The binder covers a surface of loops, helix edges and a short stretch of strand on a glutaredoxin family protein from Exiguobacterium, where exposed backbone lies among hydrophobic and charged side chains.

Target sequence: MKITVYTSENCTFCKLQKEFMLEKGLNYTNVNIYESKEKFDAFKSEDGIGTPLTIVEKDNGEKVKIHGFNLLEIEKQLQLSDNN

Starting design, a helical minibinder of 93 residues: PKFLEIFRKFREKVPPGVETMLGVMESFLELLKKNLKLFKMYLRDQIKSFPPDDERRKFWEEMLKEVEEEEESHEELIKELEEAIEEFKKNNQ

The predicted pose of the binder on its target:
Amino acid sequence: MKITVYTSENCTFCKLQKEFMLEKGLNYTNVNIYESKEKFDAFKSEDGIGTPLTIVEKDNGEKVKIHGFNLLEIEKQLQLSDNN
Amino acid sequence: PKFLEIFRKFREKVPPGVETMLGVMESFLELLKKNLKLFKMYLRDQIKSFPPDDERRKFWEEMLKEVEEEEESHEELIKELEEAIEEFKKNNQ
């Protein structure tokens, strides 16, 4: 499973999401959309409108986009509540 | 005014796919239902995240303007957004 979070430098809700993900022990790639043209182009290619934008690529090939600040949806998509 | 008109105008300039626009609208609704002050903070956060000449910043500025300058109640804003989402679904494909 691969998680990418597109963020911007002055984004308070991006910081809150990153803190949440660290607290949950989630491994993710942070992409600051203003660090380079390549990173901004990647954000645009994902249909980015605002930040945070969270891309979850699951091991089964499924790709999910979570637009905006929605920790409940992150928990649901990552199955952070246990079990089976 | 009109969340629907703001969404339509944005799509004319920066055309996200229908699925993306719906995902954004539903995220707005969830946050707005939770807390109006929190929703306004989120909108301001987005404005700060884009340079002045970016069409995305203009979209976020228009969203904040509708929410702050209208004397509508929190419940009326929620209803307007729900109606905009339903109308968007009807008009697309």
């Amino acid at each position: 499973m691969k998680i990418t979070v597109y963020t911007s430098e002055n984004c308070t809700f991006c910081k809150l999401q990153k803190e949440f993900m660290l607290e949950k022990g989630l491994n993710y790639t942070n992409v600051n959309i203003y660090e380079s043209k390549e990173k901004f182009d990647a954000f645009k290619s994902e249909d980015g409108i605002g930040t945070p934008l969270t891309i979850v690529e699951k091991d089964n090939g499924e790709k999910v986009k979570i637009h905006g600040f929605n920790l409940l949806e992150i928990e649901k998509q990552l199955q952070l509540s246990d079990n089976n | 005014p009109k969340f629907l008109e703001i969404f339509r105008k944005f799509r004319e300039k920066v055309p996200p796919g229908v699925e993306t626009m719906l995902g954004v609208m539903e995220s707005f609704l969830e946050l707005l239902k939770k807390n109006l002050k929190l929703f306004k903070m989120y909108l301001r956060d987005q404005i700060k995240s884009f340079p002045p000449d970016d069409e995305r910043r203009k979209f976020w500025e228009e969203m904040l303007k509708e929410v702050e300058e209208e004397e509508e109640s929190h419940e009326e804003l929620i209803k307007e957004l729900e109606e905009a989402i339903e109308e968007f679904k009807k008009n697309n494909q």

All structures and effects on binding described here are computed, and none has been tested by experiment. Each mutant is made from the best design so far and compared with it.

Q: In the binder's third helix, D45 rests against target C11, T12 and F13, hydrogen bonding to the T12 and F13 backbone and the T12 side chain. What does D45V do?

A: Predicted affinity decreases sharply, and no reliable bound arrangement emerges. Valine's side chain cannot hydrogen bond, which probably removes an anchor.

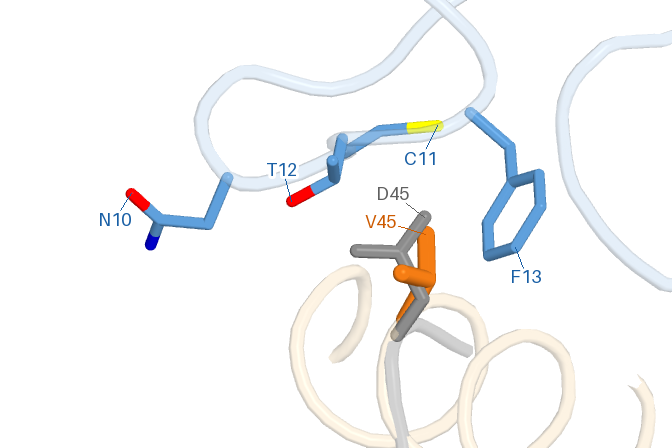
D45V overlaid on the starting pose, with the old side chain gray, the new one orange, and target N10, C11, T12 and F13 blue. Here and below, any dashes link polar atoms that lie close in one sampled model; the description keeps to bonds found in a majority of the models.

Q: Binder loop residue F50 touches target F43, I49 and G50. How does F50L fare?

A: It is predicted to be tolerated, without gain, and is not kept. Leucine gives up those contacts while its backbone bonds to target Y34, perhaps offsetting the loss.

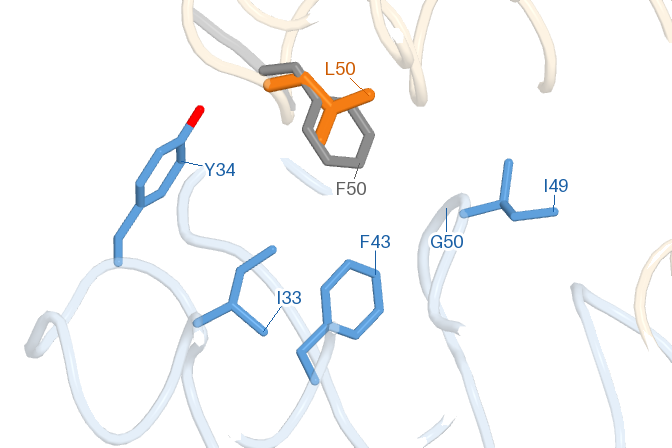
F50L beside target Y34, F43, I49 and G50.

Q: W60, in the binder's fourth helix, lies against target I49 and G50 and hydrogen bonds to the I49 backbone. What follows from W60L?

A: This mutant is expected to be a much weaker binder. It has no dependable placement on the target, plausibly because leucine lacks both the broad ring and its NH donor.

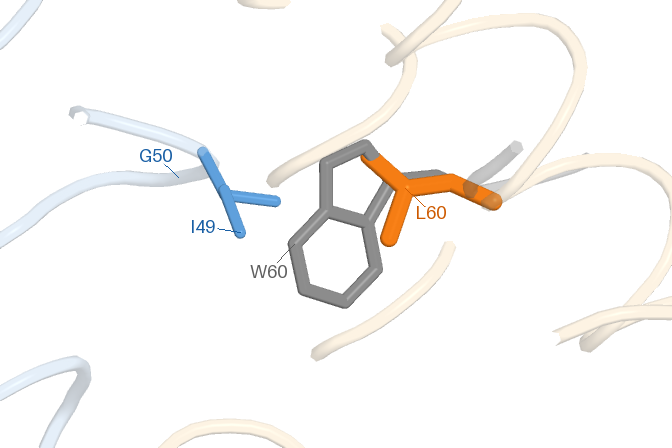
W60L with target I49 and G50.

Q: Next door, binder F59 touches target I49. What about F59E?

A: The mutation is expected to hurt. Glutamate finds no lasting contact, and although binder V24 now reaches target I49, binder F10 loses I49 and W60 loses target G50. A charge probably suits this hydrophobic cluster poorly.

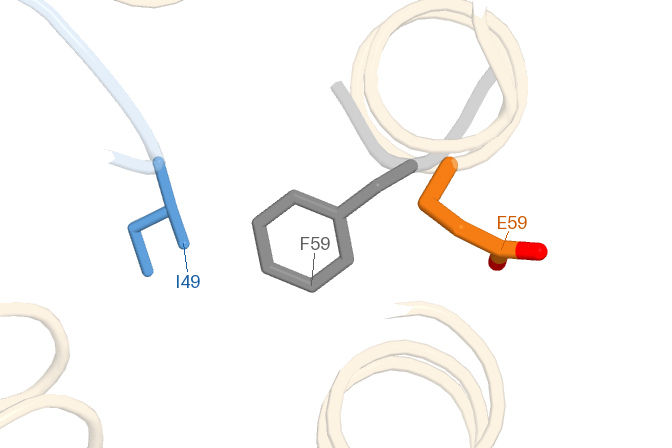
F59E with target I49.

Q: Binder D45 bonds to the backbone of target T12 and F13. What happens with D45P?

A: It is predicted to be severely damaging. No convincing complex forms in the model. Proline cannot supply those bonds and may also distort the binder's helix.

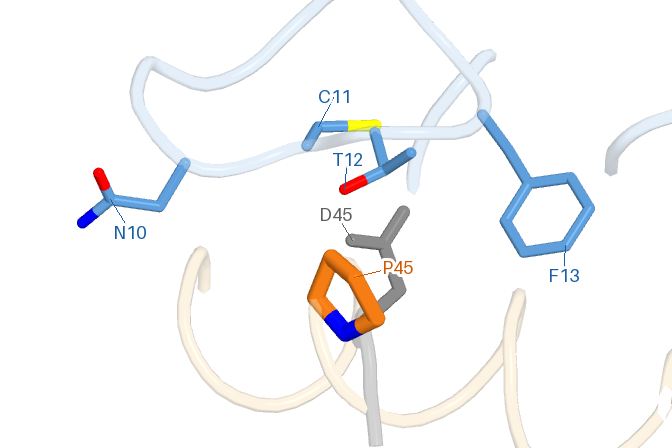
D45P overlaid on the starting pose, near target N10, C11, T12 and F13.

Q: In the binder's second helix, T20 contacts target D47 and H67 and hydrogen bonds to D47. How does T20I compare?

A: Predicted affinity decreases. Isoleucine touches both residues, and binder Y42 gains target F69, but the hydrogen bond disappears, suggesting that the hydroxyl matters.

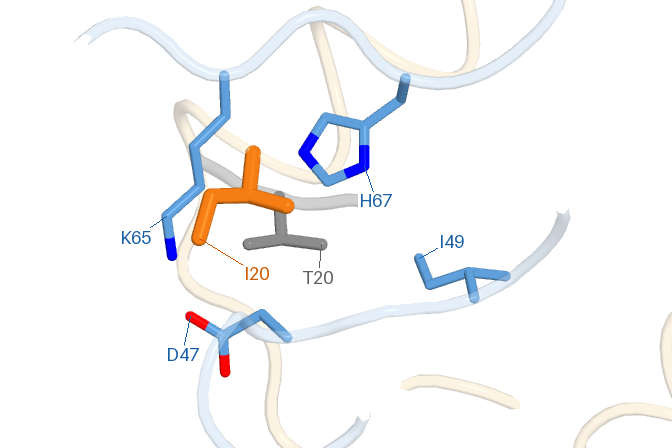
T20I among target D47, I49, K65 and H67.

Q: R56, in the binder's fourth helix, lies along target K44 and I49 and bonds to the G48 backbone. What is the effect of R56Y?

A: Predicted affinity is about unchanged, so arginine stays. Tyrosine retains only the I49 contact, and binder V24 also reaches that residue. Arginine's other interactions seem dispensable.

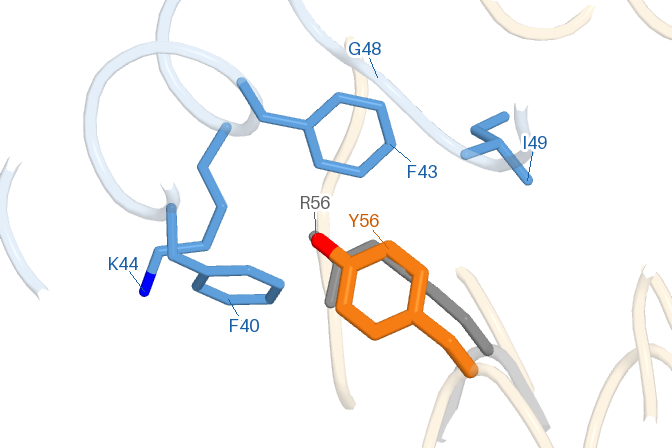
R56Y near target K44, G48 and I49.

Q: V24, in the binder's second helix, touches target H67. What does V24H bring?

A: It is predicted to be advantageous and becomes the best design so far. Histidine spans target I49 and H67, and binder Y42 gains target F69. These gains may outweigh the packing that binder Q46 loses with target G50, and F59 and W60 with target I49.

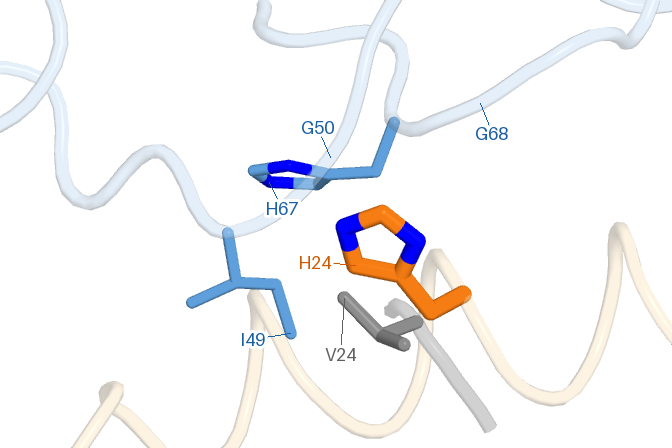
V24H with target I49, G50, H67 and G68.

Q: Binder loop residue G17 now bonds through its backbone to target D47, while T20 bonds to D47 and touches target H67. What do G17N and T20V do together?

A: The pair is predicted to destabilize the complex greatly. Asparagine only grazes D47, and valine keeps the packing without the bond. Losing both hydrogen bonds likely outweighs a new contact between binder P51 and target Y34, though the two mutations' effects cannot be separated.

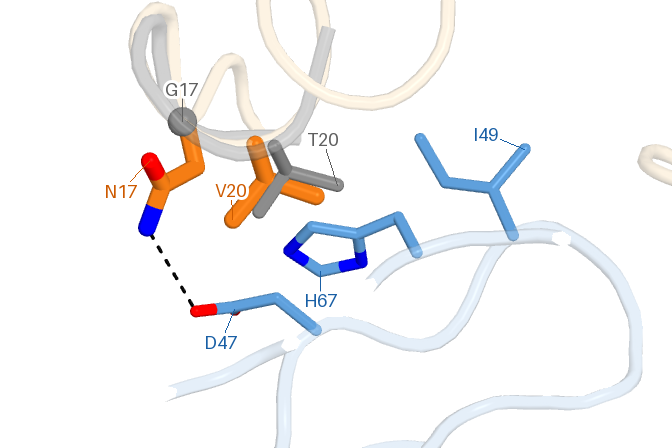
G17N and T20V near target D47, I49 and H67.

Q: Binder F50 still sits against target F43, I49 and G50. How does F50W turn out?

A: Predicted affinity increases, and the mutation is carried forward. Tryptophan contacts target F40, F43 and I49 and bonds to the I49 backbone. Its larger ring and NH donor probably explain the gain, which comes even as binder D45 loses its bond to the side chain of target T12.

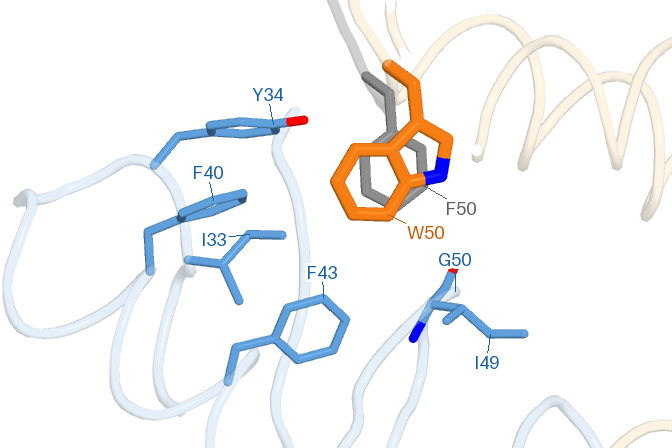
F50W among target Y34, F40, F43, I49 and G50.

Q: Binder D45 retains its contacts with target C11, T12 and F13, including the backbone bonds. What comes of D45N?

A: A far weaker binder is expected. Asparagine bonds to the T12 backbone and side chain but loses the F13 bond and the packing. Aspartate's negative charge likely suits the backbone NH groups at the start of this target helix, which would also fit the valine and proline results.

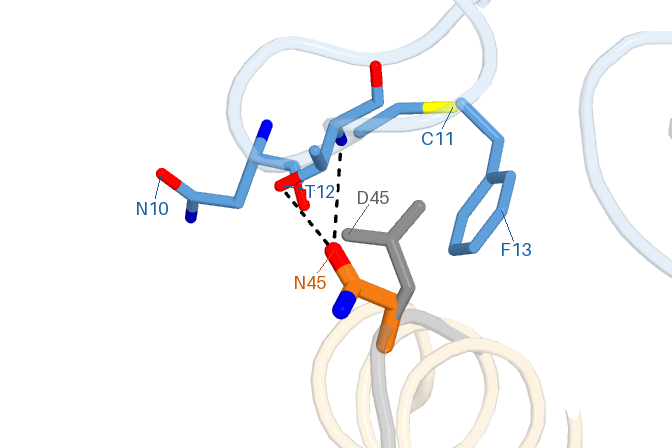
D45N beside target N10, C11, T12 and F13.

Q: Q46, in the binder's third helix, hydrogen bonds to the backbone of target T51. What does Q46V change?

A: It is expected to hurt badly. Valine touches target I49 and G50 instead, and the binder shifts: among other changes, its K48 bonds to target N10 and Y34 while its G17 releases target D47. Glutamine's bond may hold the binder in register.

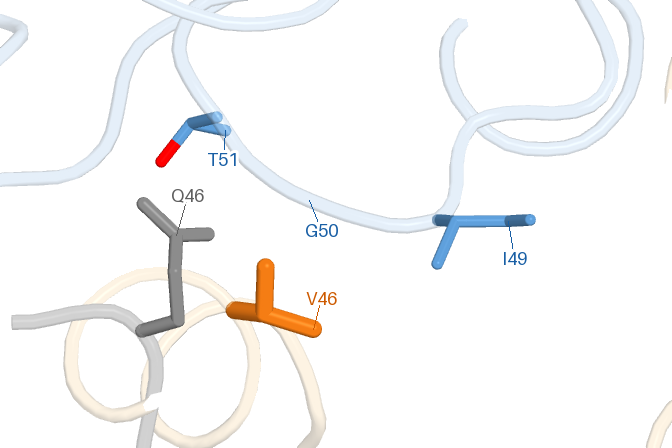
Q46V with target I49, G50 and T51.

Q: Binder H24 contacts target I49 and H67. With W50 now in the binder, what does the reversal H24V do?

A: Predicted affinity decreases steeply, so histidine stays. Valine touches the same residues, and some contacts even appear elsewhere, so the contacts do not explain this result.

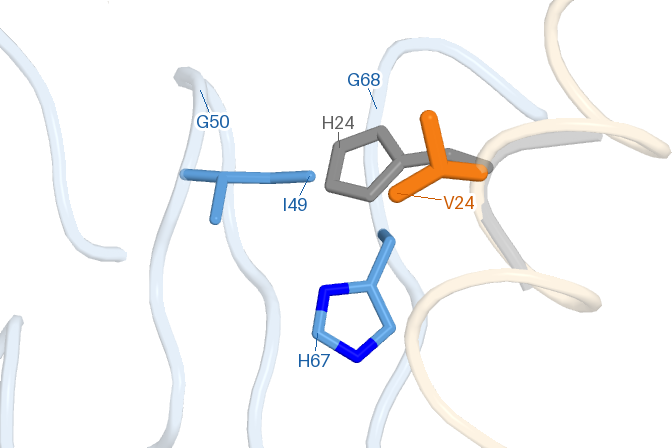
H24V with target I49, G50, H67 and G68.

Q: The binder's terminal P1 has no stable target contact, and its second-helix E26 just brushes target N70. How do P1S and E26K fare together?

A: They are predicted to stabilize the complex, and both are kept. Serine makes no lasting contact, while lysine forms a salt bridge with target E73. That charge pairing is a plausible reason, but neither mutation is tested alone.

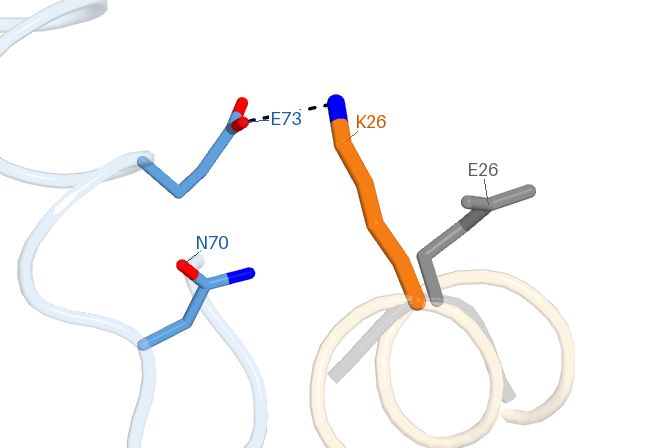
E26K with target N70 and E73.

Q: Binder W60 bonds to the backbone of target I49 and lies against G50. What about W60Y?

A: It is predicted to be highly damaging. Tyrosine touches I49 but loses the bond and the G50 contact. Despite some new packing elsewhere, binder K26 loses its salt bridge and D45 its packing against target F13. As with leucine, tryptophan's particular shape and donor placement seem to be missed.

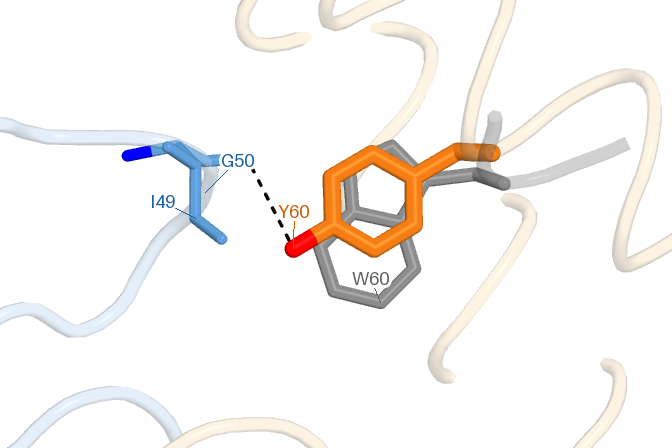
W60Y with target I49 and G50.

Q: K9, in the binder's first helix, makes no consistent contact with the target. What does K9R do?

A: Predicted affinity stays much the same, and lysine remains. Arginine also finds no steady partner, presumably because this position lies outside the interface.

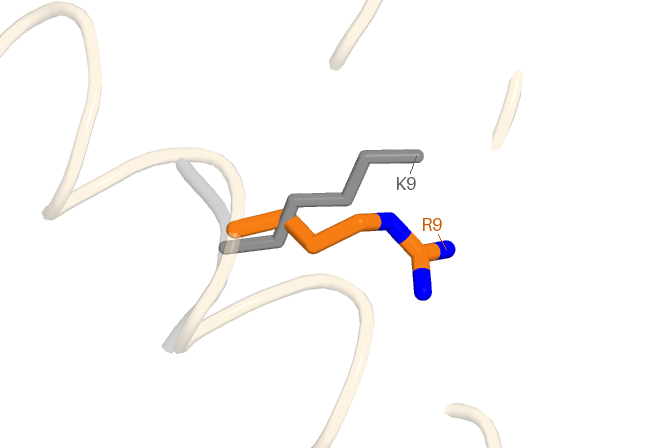
K9R, with no target residue near enough to be drawn.

The best design overall carries P1S, V24H, E26K and F50W. Its interface is modelled with confidence, and it is expected to be a much stronger binder than the starting design.

Final sequence: SKFLEIFRKFREKVPPGVETMLGHMKSFLELLKKNLKLFKMYLRDQIKSWPPDDERRKFWEEMLKEVEEEEESHEELIKELEEAIEEFKKNNQ

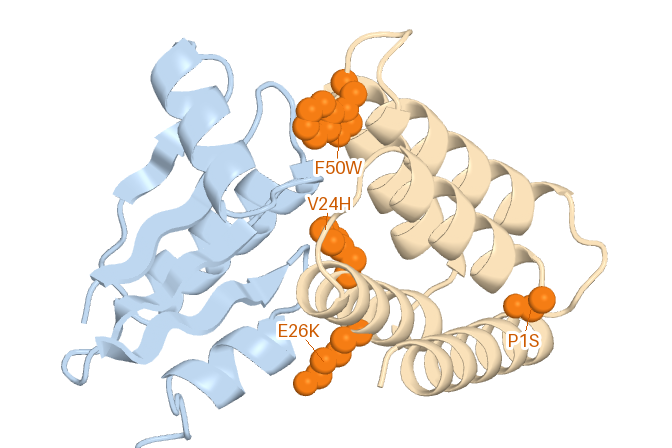
The final complex, with the target pale blue, the binder pale orange, and side chains that differ from the start as orange spheres.

The predictions favor a binder that hydrogen bonds to this target's exposed backbone. That means aspartate at binder position 45 for target T12 and F13, glutamine at 46 for target T51, and tryptophans at 50 and 60 for target I49, with the one at 50 also covering target F40 and F43. Along the binder's second helix, they favor threonine's hydroxyl at 20 for target D47, histidine at 24 against target I49 and H67, and possibly lysine at 26 opposite target E73.

Binder positions 9 and 56 appear more permissive. The changes to avoid, by these predictions, are replacing the binder's D45 or W60 even with similar residues, putting aliphatic side chains at 20 or 46, returning to valine at 24, and placing a negative charge at 59 beside target I49.